Designing a nanobody against a PDZ domain-containing protein from Cypionkella sp.

The target is a PDZ domain-containing protein from Cypionkella sp.: MSLTEDQRGVMVMGVTPGSGAARSGLMVGDRIVAVENTQVNRINQLRAIISGAPPDTTVLIELERQGTPFLLALP

The starting nanobody, numbered sequentially along its chain, is: QVQLQESGGGLVQPGGSLRLSCAASGSISDLYFVGWYRQPPGKQREWVATIYKPGRTMYADSVKGRFAISRDNAKNTVYLQMNDLKPEDTAVYYCNAVREGESSWGQGTQVTVSS

Backbone model:
């Protein structure tokens, strides 16, 4: 997935079709709020959690989509 | 850099129990999550269990129902309770802590399950 960051945190800019992120329902424009209850404000925080997570497991992503909170399980 | 120290390993009979500890230098509140890995003799390191905030846990299939990971924030320590131990659980057990820009590992503690 492609990401950008600003003062409000991390936003999804692209999702690879057919990826685990796409199948989990992640969409362009989603604002990532937390990963596994760790608040994320920077791309490097998000990448550290995802890359350091154990293989073949899911991580829980809290996000905001057009002001509405969502919780997704990212494989 | 966070320093991690495992303890609690030893020799135990099949069916026995051990509790491993992973003590962290500094506050574990800066850590995104902590996990346990193991390296059996002659094999690659494999994942065992992970604890996320505030306490969500995950386990490898081979240990589900027998092992339990937990944390004590006041003591900056993560535990692995290992029950119903089997010879295939014999390994060096390592704890791993993840934070921004860093993944830290302990030195390991030997667990040997043998009659």
């Amino acid at each position: 997935m492609s990401l950008t960051e600003d003062q409000r945190g991390v936003m999804v800019m692209g999702v690879t079709p057919g990826s685990g992120a796409a199948r989990s329902g992640l969409m362009v424009g989603d604002r990532i709020v937390a990963v596994e209850n760790t608040q994320v404000n920077r791309i490097n925080q998000l990448r550290a959690i995802i890359s350091g997570a154990p293989p073949d497991t899911t991580v829980l992503i809290e996000l905001e989509r057009q002001g509405t909170p969502f919780l997704l399980a990212l494989p | 850099q966070v320093q991690l120290q495992e303890s609690g390993g030893g020799l135990v009979q099949p069916g026995g129990s051990l509790r491993l500890s992973c003590a962290a230098s500094g506050s574990i509140s800066d850590l995104y999550f902590v996990g346990w890995y193991r390296q059996p003799p002659g094999k690659q390191r494999e994942w065992v269990a992970t604890i996320y905030k505030p306490g969500r846990t995950m386990y490898a299939d081979s240990v589900k129902g027998r092992f339990a990971i937990s944390r004590d924030n006041a003591k900056n320590t993560v535990y692995l309770q290992m029950n119903d131990l089997k010879p295939e659980d014999t390994a060096v057990y390592y704890c791993n802590a993840v934070r921004e820009g860093e993944s830290s590992w302990g030195q390991g503690t030997q667990v040997t399950v043998s009659s």

Every structure and binding effect described here is computed, and none has been measured.

What happens when the binder's Arg56, in CDR2, changes to Ile? The arginine forms a salt bridge with the target's Glu36 and rests against both it and Leu60. Predicted binding is greatly reduced, and the starting design remains the current lead. The variant has no reliable placement on the target. Isoleucine is short and uncharged, so losing the salt bridge is a likely cause.

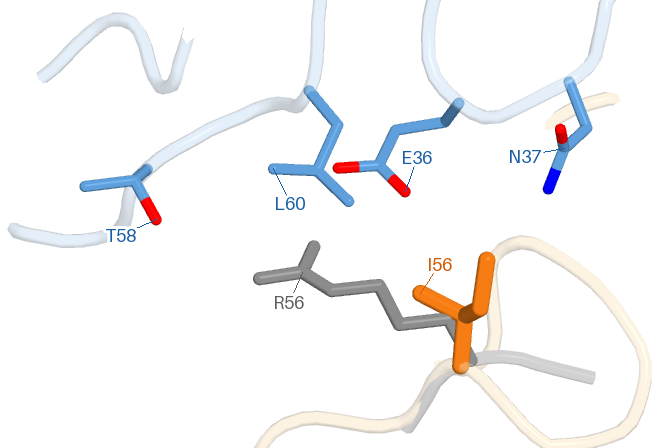
Arg56 to Ile, laid onto the earlier pose near the target's Glu36, Asn37, Thr58 and Leu60, with the old side chain gray, the new one orange and target residues blue. These views use one predicted model apiece and draw its polar contacts as dashes; the text counts only contacts that most of the models share.

How does Arg56 to Tyr fare, putting a polar ring in place of the charge beside the target's Glu36 and Leu60? Again predicted binding is sharply reduced, and the change is dropped. No dependable pose emerges. Tyrosine is large and can donate a hydrogen bond, which suggests that these qualities cannot replace a positive charge on a flexible chain.

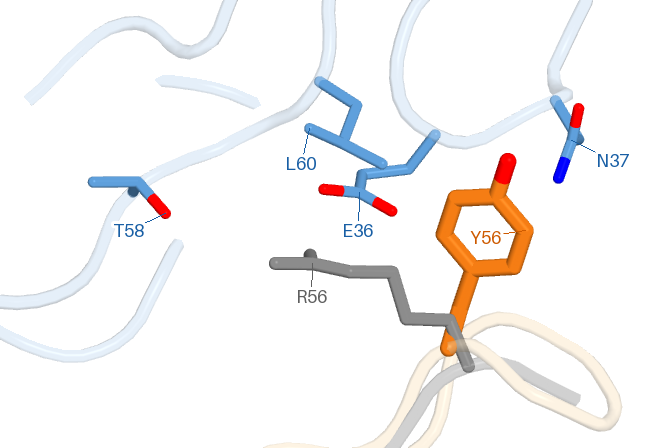
Arg56 to Tyr, laid onto the earlier pose near the target's Glu36, Asn37, Thr58 and Leu60.

What follows from changing the binder's Tyr32 to Pro? This CDR1 ring lies against the target's Thr38 and the helix residues Gln45, Ala48 and Ile49. The round leaves predicted binding much reduced, so tyrosine stays. The variant's position is uncertain. Proline probably covers too little of this surface, and it may also distort the loop.

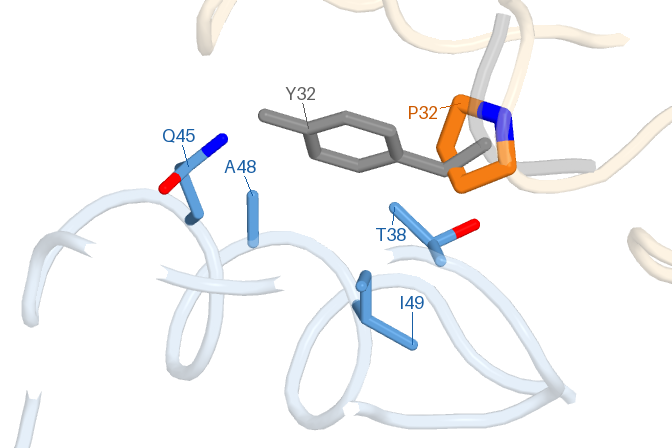
Tyr32 to Pro, laid onto the earlier pose near the target's Thr38, Gln45, Ala48 and Ile49.

What about Met58 to Val, at a CDR2 position that touches the target's Thr57? Predicted binding is improved, and this becomes the current lead. Valine makes no consistent target contact, but the binder's framework residue Trp47 now reaches the target's Pro55. A compact, branched side chain may let its neighbor settle more closely against that loop.

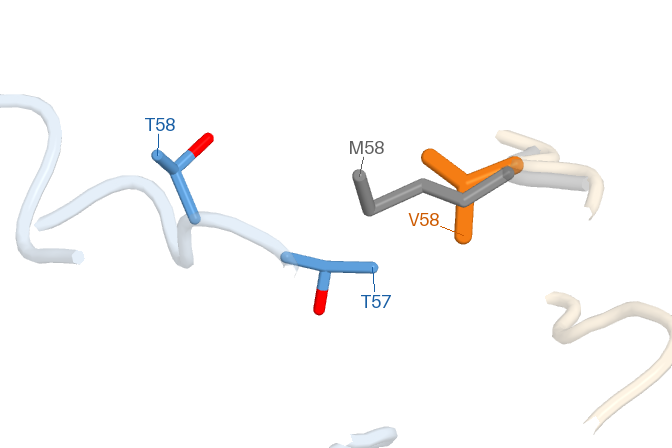
Met58 to Val, with the target's Thr57 and Thr58.

What does Arg99 to Ala do in CDR3, where the arginine only grazes the target's Ala48? It gives improved predicted binding and joins the current lead. Alanine grazes the same residue, while the binder's Glu100 loses contact with the target's Gln45. The contacts do not explain the gain.

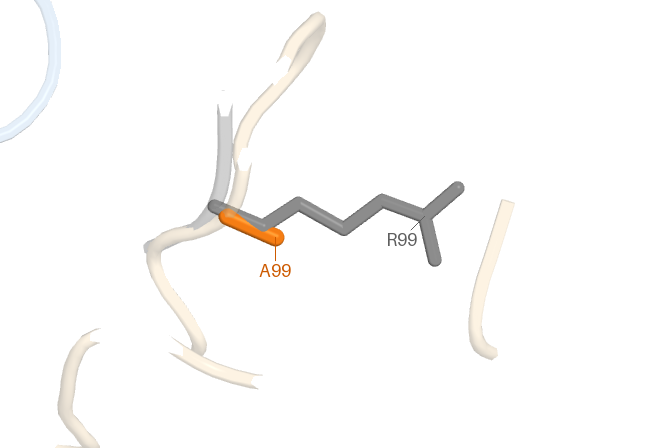
Arg99 to Ala, with no target residue close enough to draw.

What is the effect of Asp30 to Ser, at a CDR1 position with no regular target contact? Predicted binding is essentially unchanged, and the current lead keeps aspartate. Serine also stays clear of the target, which is probably why removing the charge matters so little.

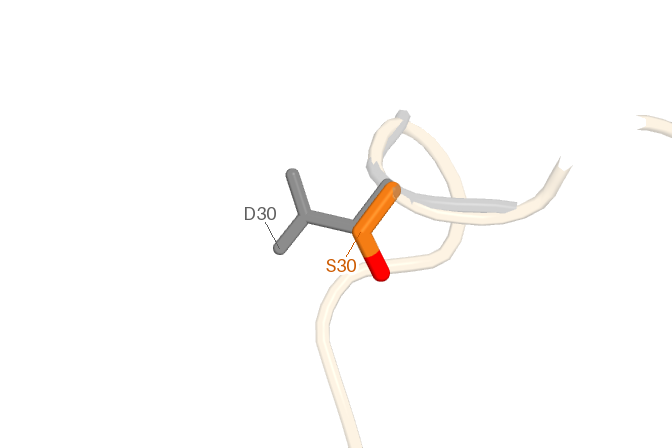
Asp30 to Ser, with no target residue close enough to draw.

And Lys53 to Tyr? This CDR2 lysine uses its backbone to make a hydrogen bond to the target's Asn37. The result is reduced predicted binding, so lysine stays. Tyrosine only brushes the target's Glu36 and Asn37, and the hydrogen bond is gone. The ring may unsettle the loop while supplying little packing in return.

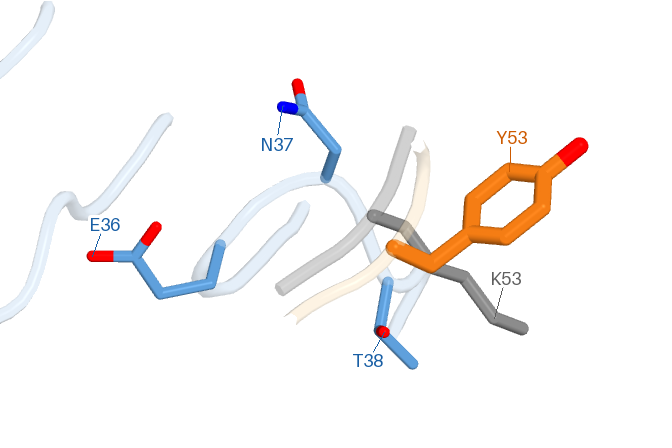
Lys53 to Tyr, with the target's Glu36, Asn37 and Thr38.

What happens when the binder's Phe33 to Ile and Pro54 to Gly are made together? The CDR1 phenylalanine covers the target's Ile49, Gly52 and Ala53, while the CDR2 proline leans on Asn37. Predicted binding is greatly improved, and both changes enter the current lead. Ile33 keeps the contacts with Ile49 and Gly52, and Gly54 only skims the target's Glu36, Asn37 and Thr38.

Around them, the binder's Tyr52 reaches the target's Ile49, Arg56 adds a hydrogen bond to the backbone of Thr58, and Val98 moves its packing from Gly52 to Ala48. Lys53 loses its backbone hydrogen bond, which is evidently dispensable here. Smaller side chains and a freer loop may allow a closer fit, though neither change can be credited alone.

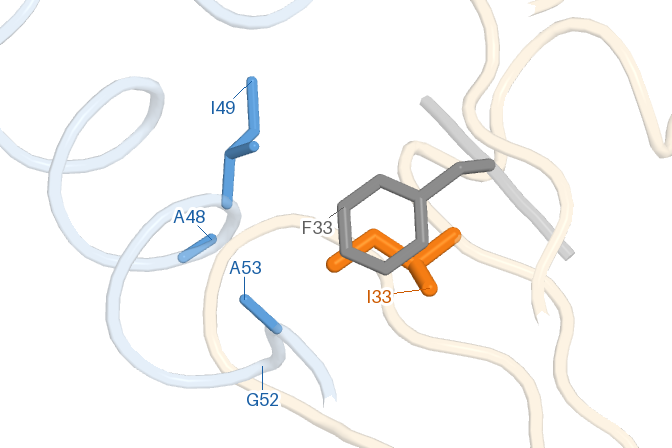
Phe33 to Ile, with the target's Ala48, Ile49, Gly52 and Ala53.

How does the design respond to Val98 to Ala together with Ala99 to Glu? In CDR3, the valine sits against the target's Ala48, which the alanine hardly reaches. Predicted binding is heavily reduced, and neither change is kept. Both new residues merely graze Ala48, the binder shifts, and its Ile33 loses the target's Ile49. Lost hydrophobic support, the added negative charge, or both could be responsible.

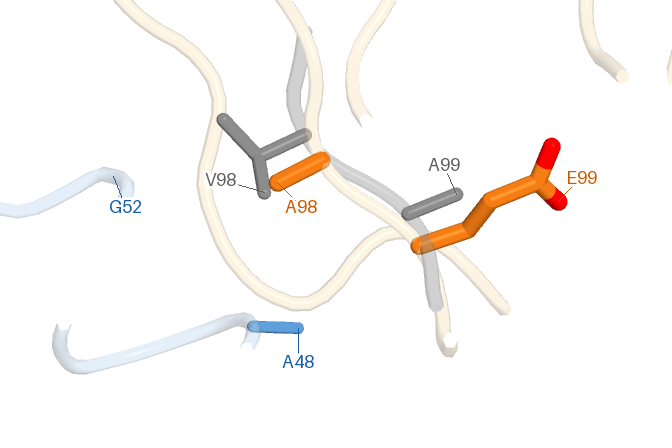
Val98 to Ala and Ala99 to Glu, with the target's Ala48 and Gly52.

What comes of changing the binder's Gly54 to Tyr, where glycine only skims the target's Glu36, Asn37 and Thr38? Predicted binding is reduced, so the current lead stands. The ring packs against Asn37 and Thr38, and the binder's Glu100 regains Gln45, but its Tyr52 loses the target's Ile49. Added bulk may hold CDR2 away from a more useful hydrophobic contact.

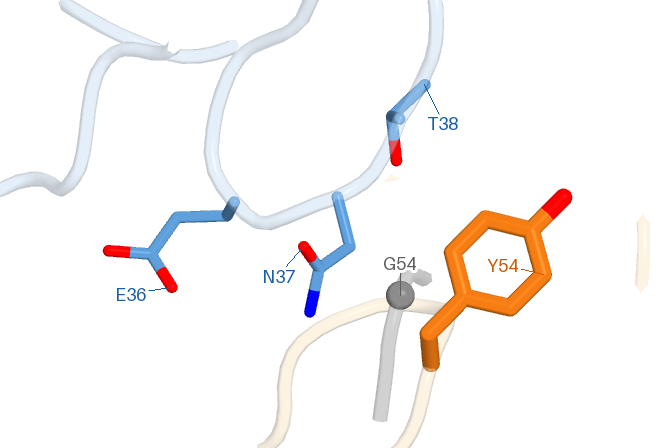
Gly54 to Tyr, with the target's Glu36, Asn37 and Thr38.

What does Ile33 to Tyr do, where the binder meets the target's Ile49 and Gly52? This round brings greatly reduced predicted binding, and isoleucine stays. Tyrosine retains both contacts and forms a hydrogen bond to the backbone of Gly52. The binder's Lys53 also gains Thr38, and Glu100 gains Gln45. However, its Thr50 loses the target's Pro54, Tyr52 loses Ile49, and Glu100 loses Asn44. The larger ring seems to make its own contacts at the expense of the surrounding fit.

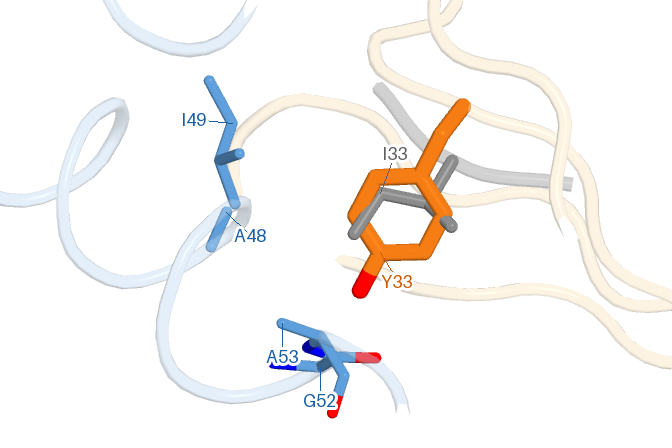
Ile33 to Tyr, with the target's Ala48, Ile49, Gly52 and Ala53.

What about Tyr32 to His combined with Val58 to Gly? In the current lead, Tyr32 lies across the target's Thr38, Gln45, Ala48 and Ile49 and hydrogen-bonds to Gln45, while Val58 just brushes the target's Pro54. Predicted binding is much reduced, and both changes are set aside. Histidine touches only Gln45 and Ile49, without the hydrogen bond, and glycine has no lasting contact. The binder's Trp47 loses Pro55, and its Tyr52 loses Ile49. A smaller ring and an emptied position 58 could each loosen the fit, and this round cannot separate them.

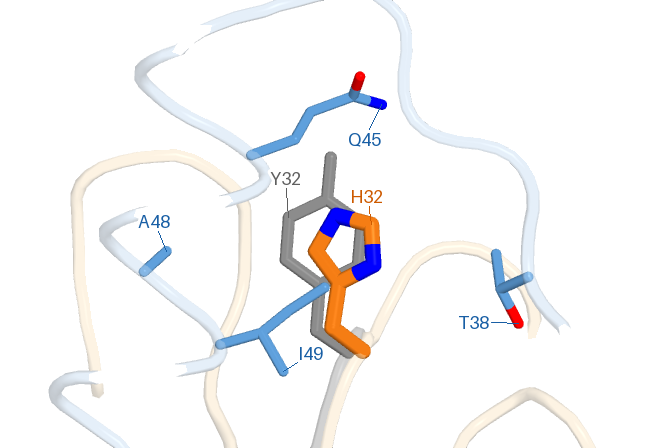
Tyr32 to His, with the target's Thr38, Gln45, Ala48 and Ile49.

What does Val58 to Ile do, where the binder barely reaches the target's Pro54? It leaves predicted binding about unchanged, so valine remains. Isoleucine packs against the target's Pro54 and Thr57, yet brings no clear benefit. Since methionine also touched Thr57, a compact, branched shape may matter more here than direct contact.

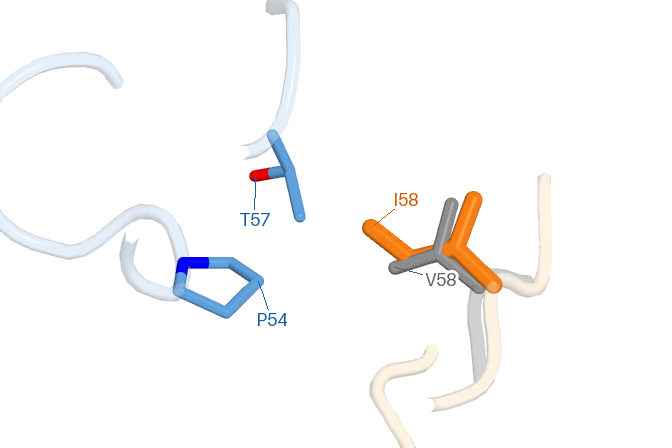
Val58 to Ile, with the target's Pro54 and Thr57.

How does Gly54 to His fare, at the binder position that skims the target's Glu36, Asn37 and Thr38? Predicted binding is reduced, and glycine is retained. Histidine hydrogen-bonds to the backbone of Asn37 and rests against Asn37 and Thr38, but the binder's Tyr52 again loses Ile49. With tyrosine and histidine behaving alike, this turn probably benefits from the space or flexibility that glycine gives.

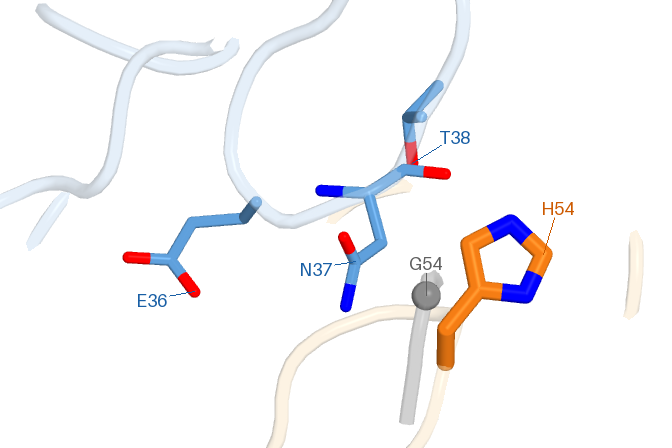
Gly54 to His, with the target's Glu36, Asn37 and Thr38.

What follows from Tyr32 to Leu together with Arg56 to Val? The tyrosine covers the target's Thr38, Gln45, Ala48 and Ile49 and hydrogen-bonds to Gln45. The arginine pairs with Glu36, bonds to the backbone of Thr58 and touches Leu60. Predicted binding is sharply reduced, leaving the current lead in place. No trustworthy pose is found. Neither replacement can make the old polar bonds, and earlier changes at each position were costly alone, so either could account for the loss.

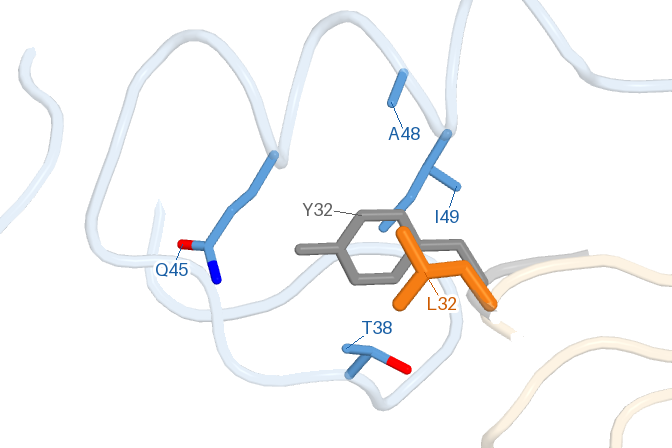
Tyr32 to Leu, laid onto the earlier pose near the target's Thr38, Gln45, Ala48 and Ile49.

What happens with Tyr32 to Trp alongside Thr50 to Tyr? Tyr32 spans the target's Thr38, Gln45, Ala48 and Ile49, with its hydrogen bond to Gln45, and Thr50 in CDR2 sits against the target's Pro54. Once more predicted binding is greatly reduced, and neither change is carried forward. The variant cannot be placed with confidence. Both replacements are larger, so crowding is plausible, but their separate effects are unknown.

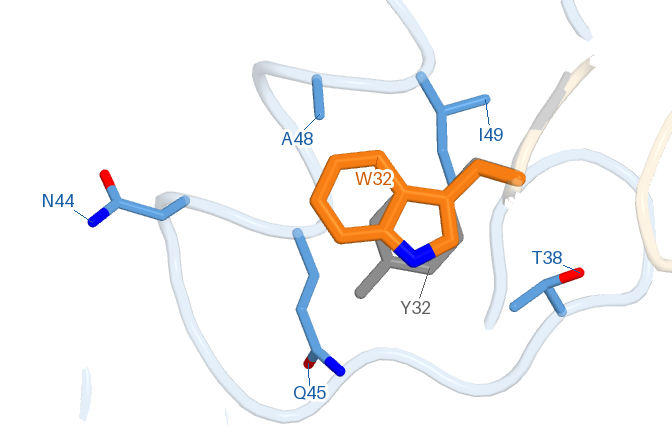
Tyr32 to Trp, laid onto the earlier pose near the target's Thr38, Asn44, Gln45, Ala48 and Ile49.

The best design overall carries Phe33 to Ile, Pro54 to Gly, Met58 to Val and Arg99 to Ala. Its predicted binding is greatly improved over the start, and its interface is modelled with confidence.

Its sequence is: QVQLQESGGGLVQPGGSLRLSCAASGSISDLYIVGWYRQPPGKQREWVATIYKGGRTVYADSVKGRFAISRDNAKNTVYLQMNDLKPEDTAVYYCNAVAEGESSWGQGTQVTVSS

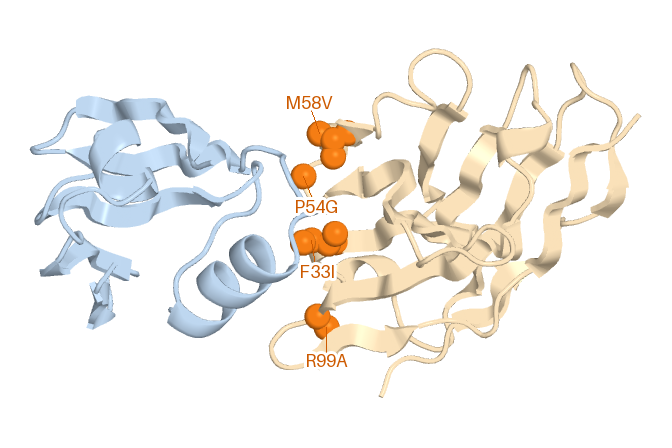
The final complex, with the target pale blue, the binder pale orange and the side chains that differ from the start as orange spheres.

For this target, the predictions favor a binder with tyrosine at position 32, lying along the target's helix and bonding to Gln45, and arginine at 56, pairing with Glu36 and reaching the backbone of Thr58. They favor a branched hydrophobic residue at 33 against the target's Ile49 and Gly52, with glycine at 54 apparently letting the binder's Tyr52 reach Ile49 too. Valine or isoleucine suits position 58, and alanine is preferred to arginine at 99.

The rest of the modelled interface comes from the binder's Trp47 and Thr50 on the loop around the target's Pro54, Val98 on Ala48, and Glu100 in a salt bridge with Arg42, though none of these was changed alone. The predictions argue against replacing Tyr32, removing the charge at 56, or putting tyrosine at 33, 53 or 54 or histidine at 54. Here, a new contact or hydrogen bond is often a poor trade when it disturbs the neighboring packing.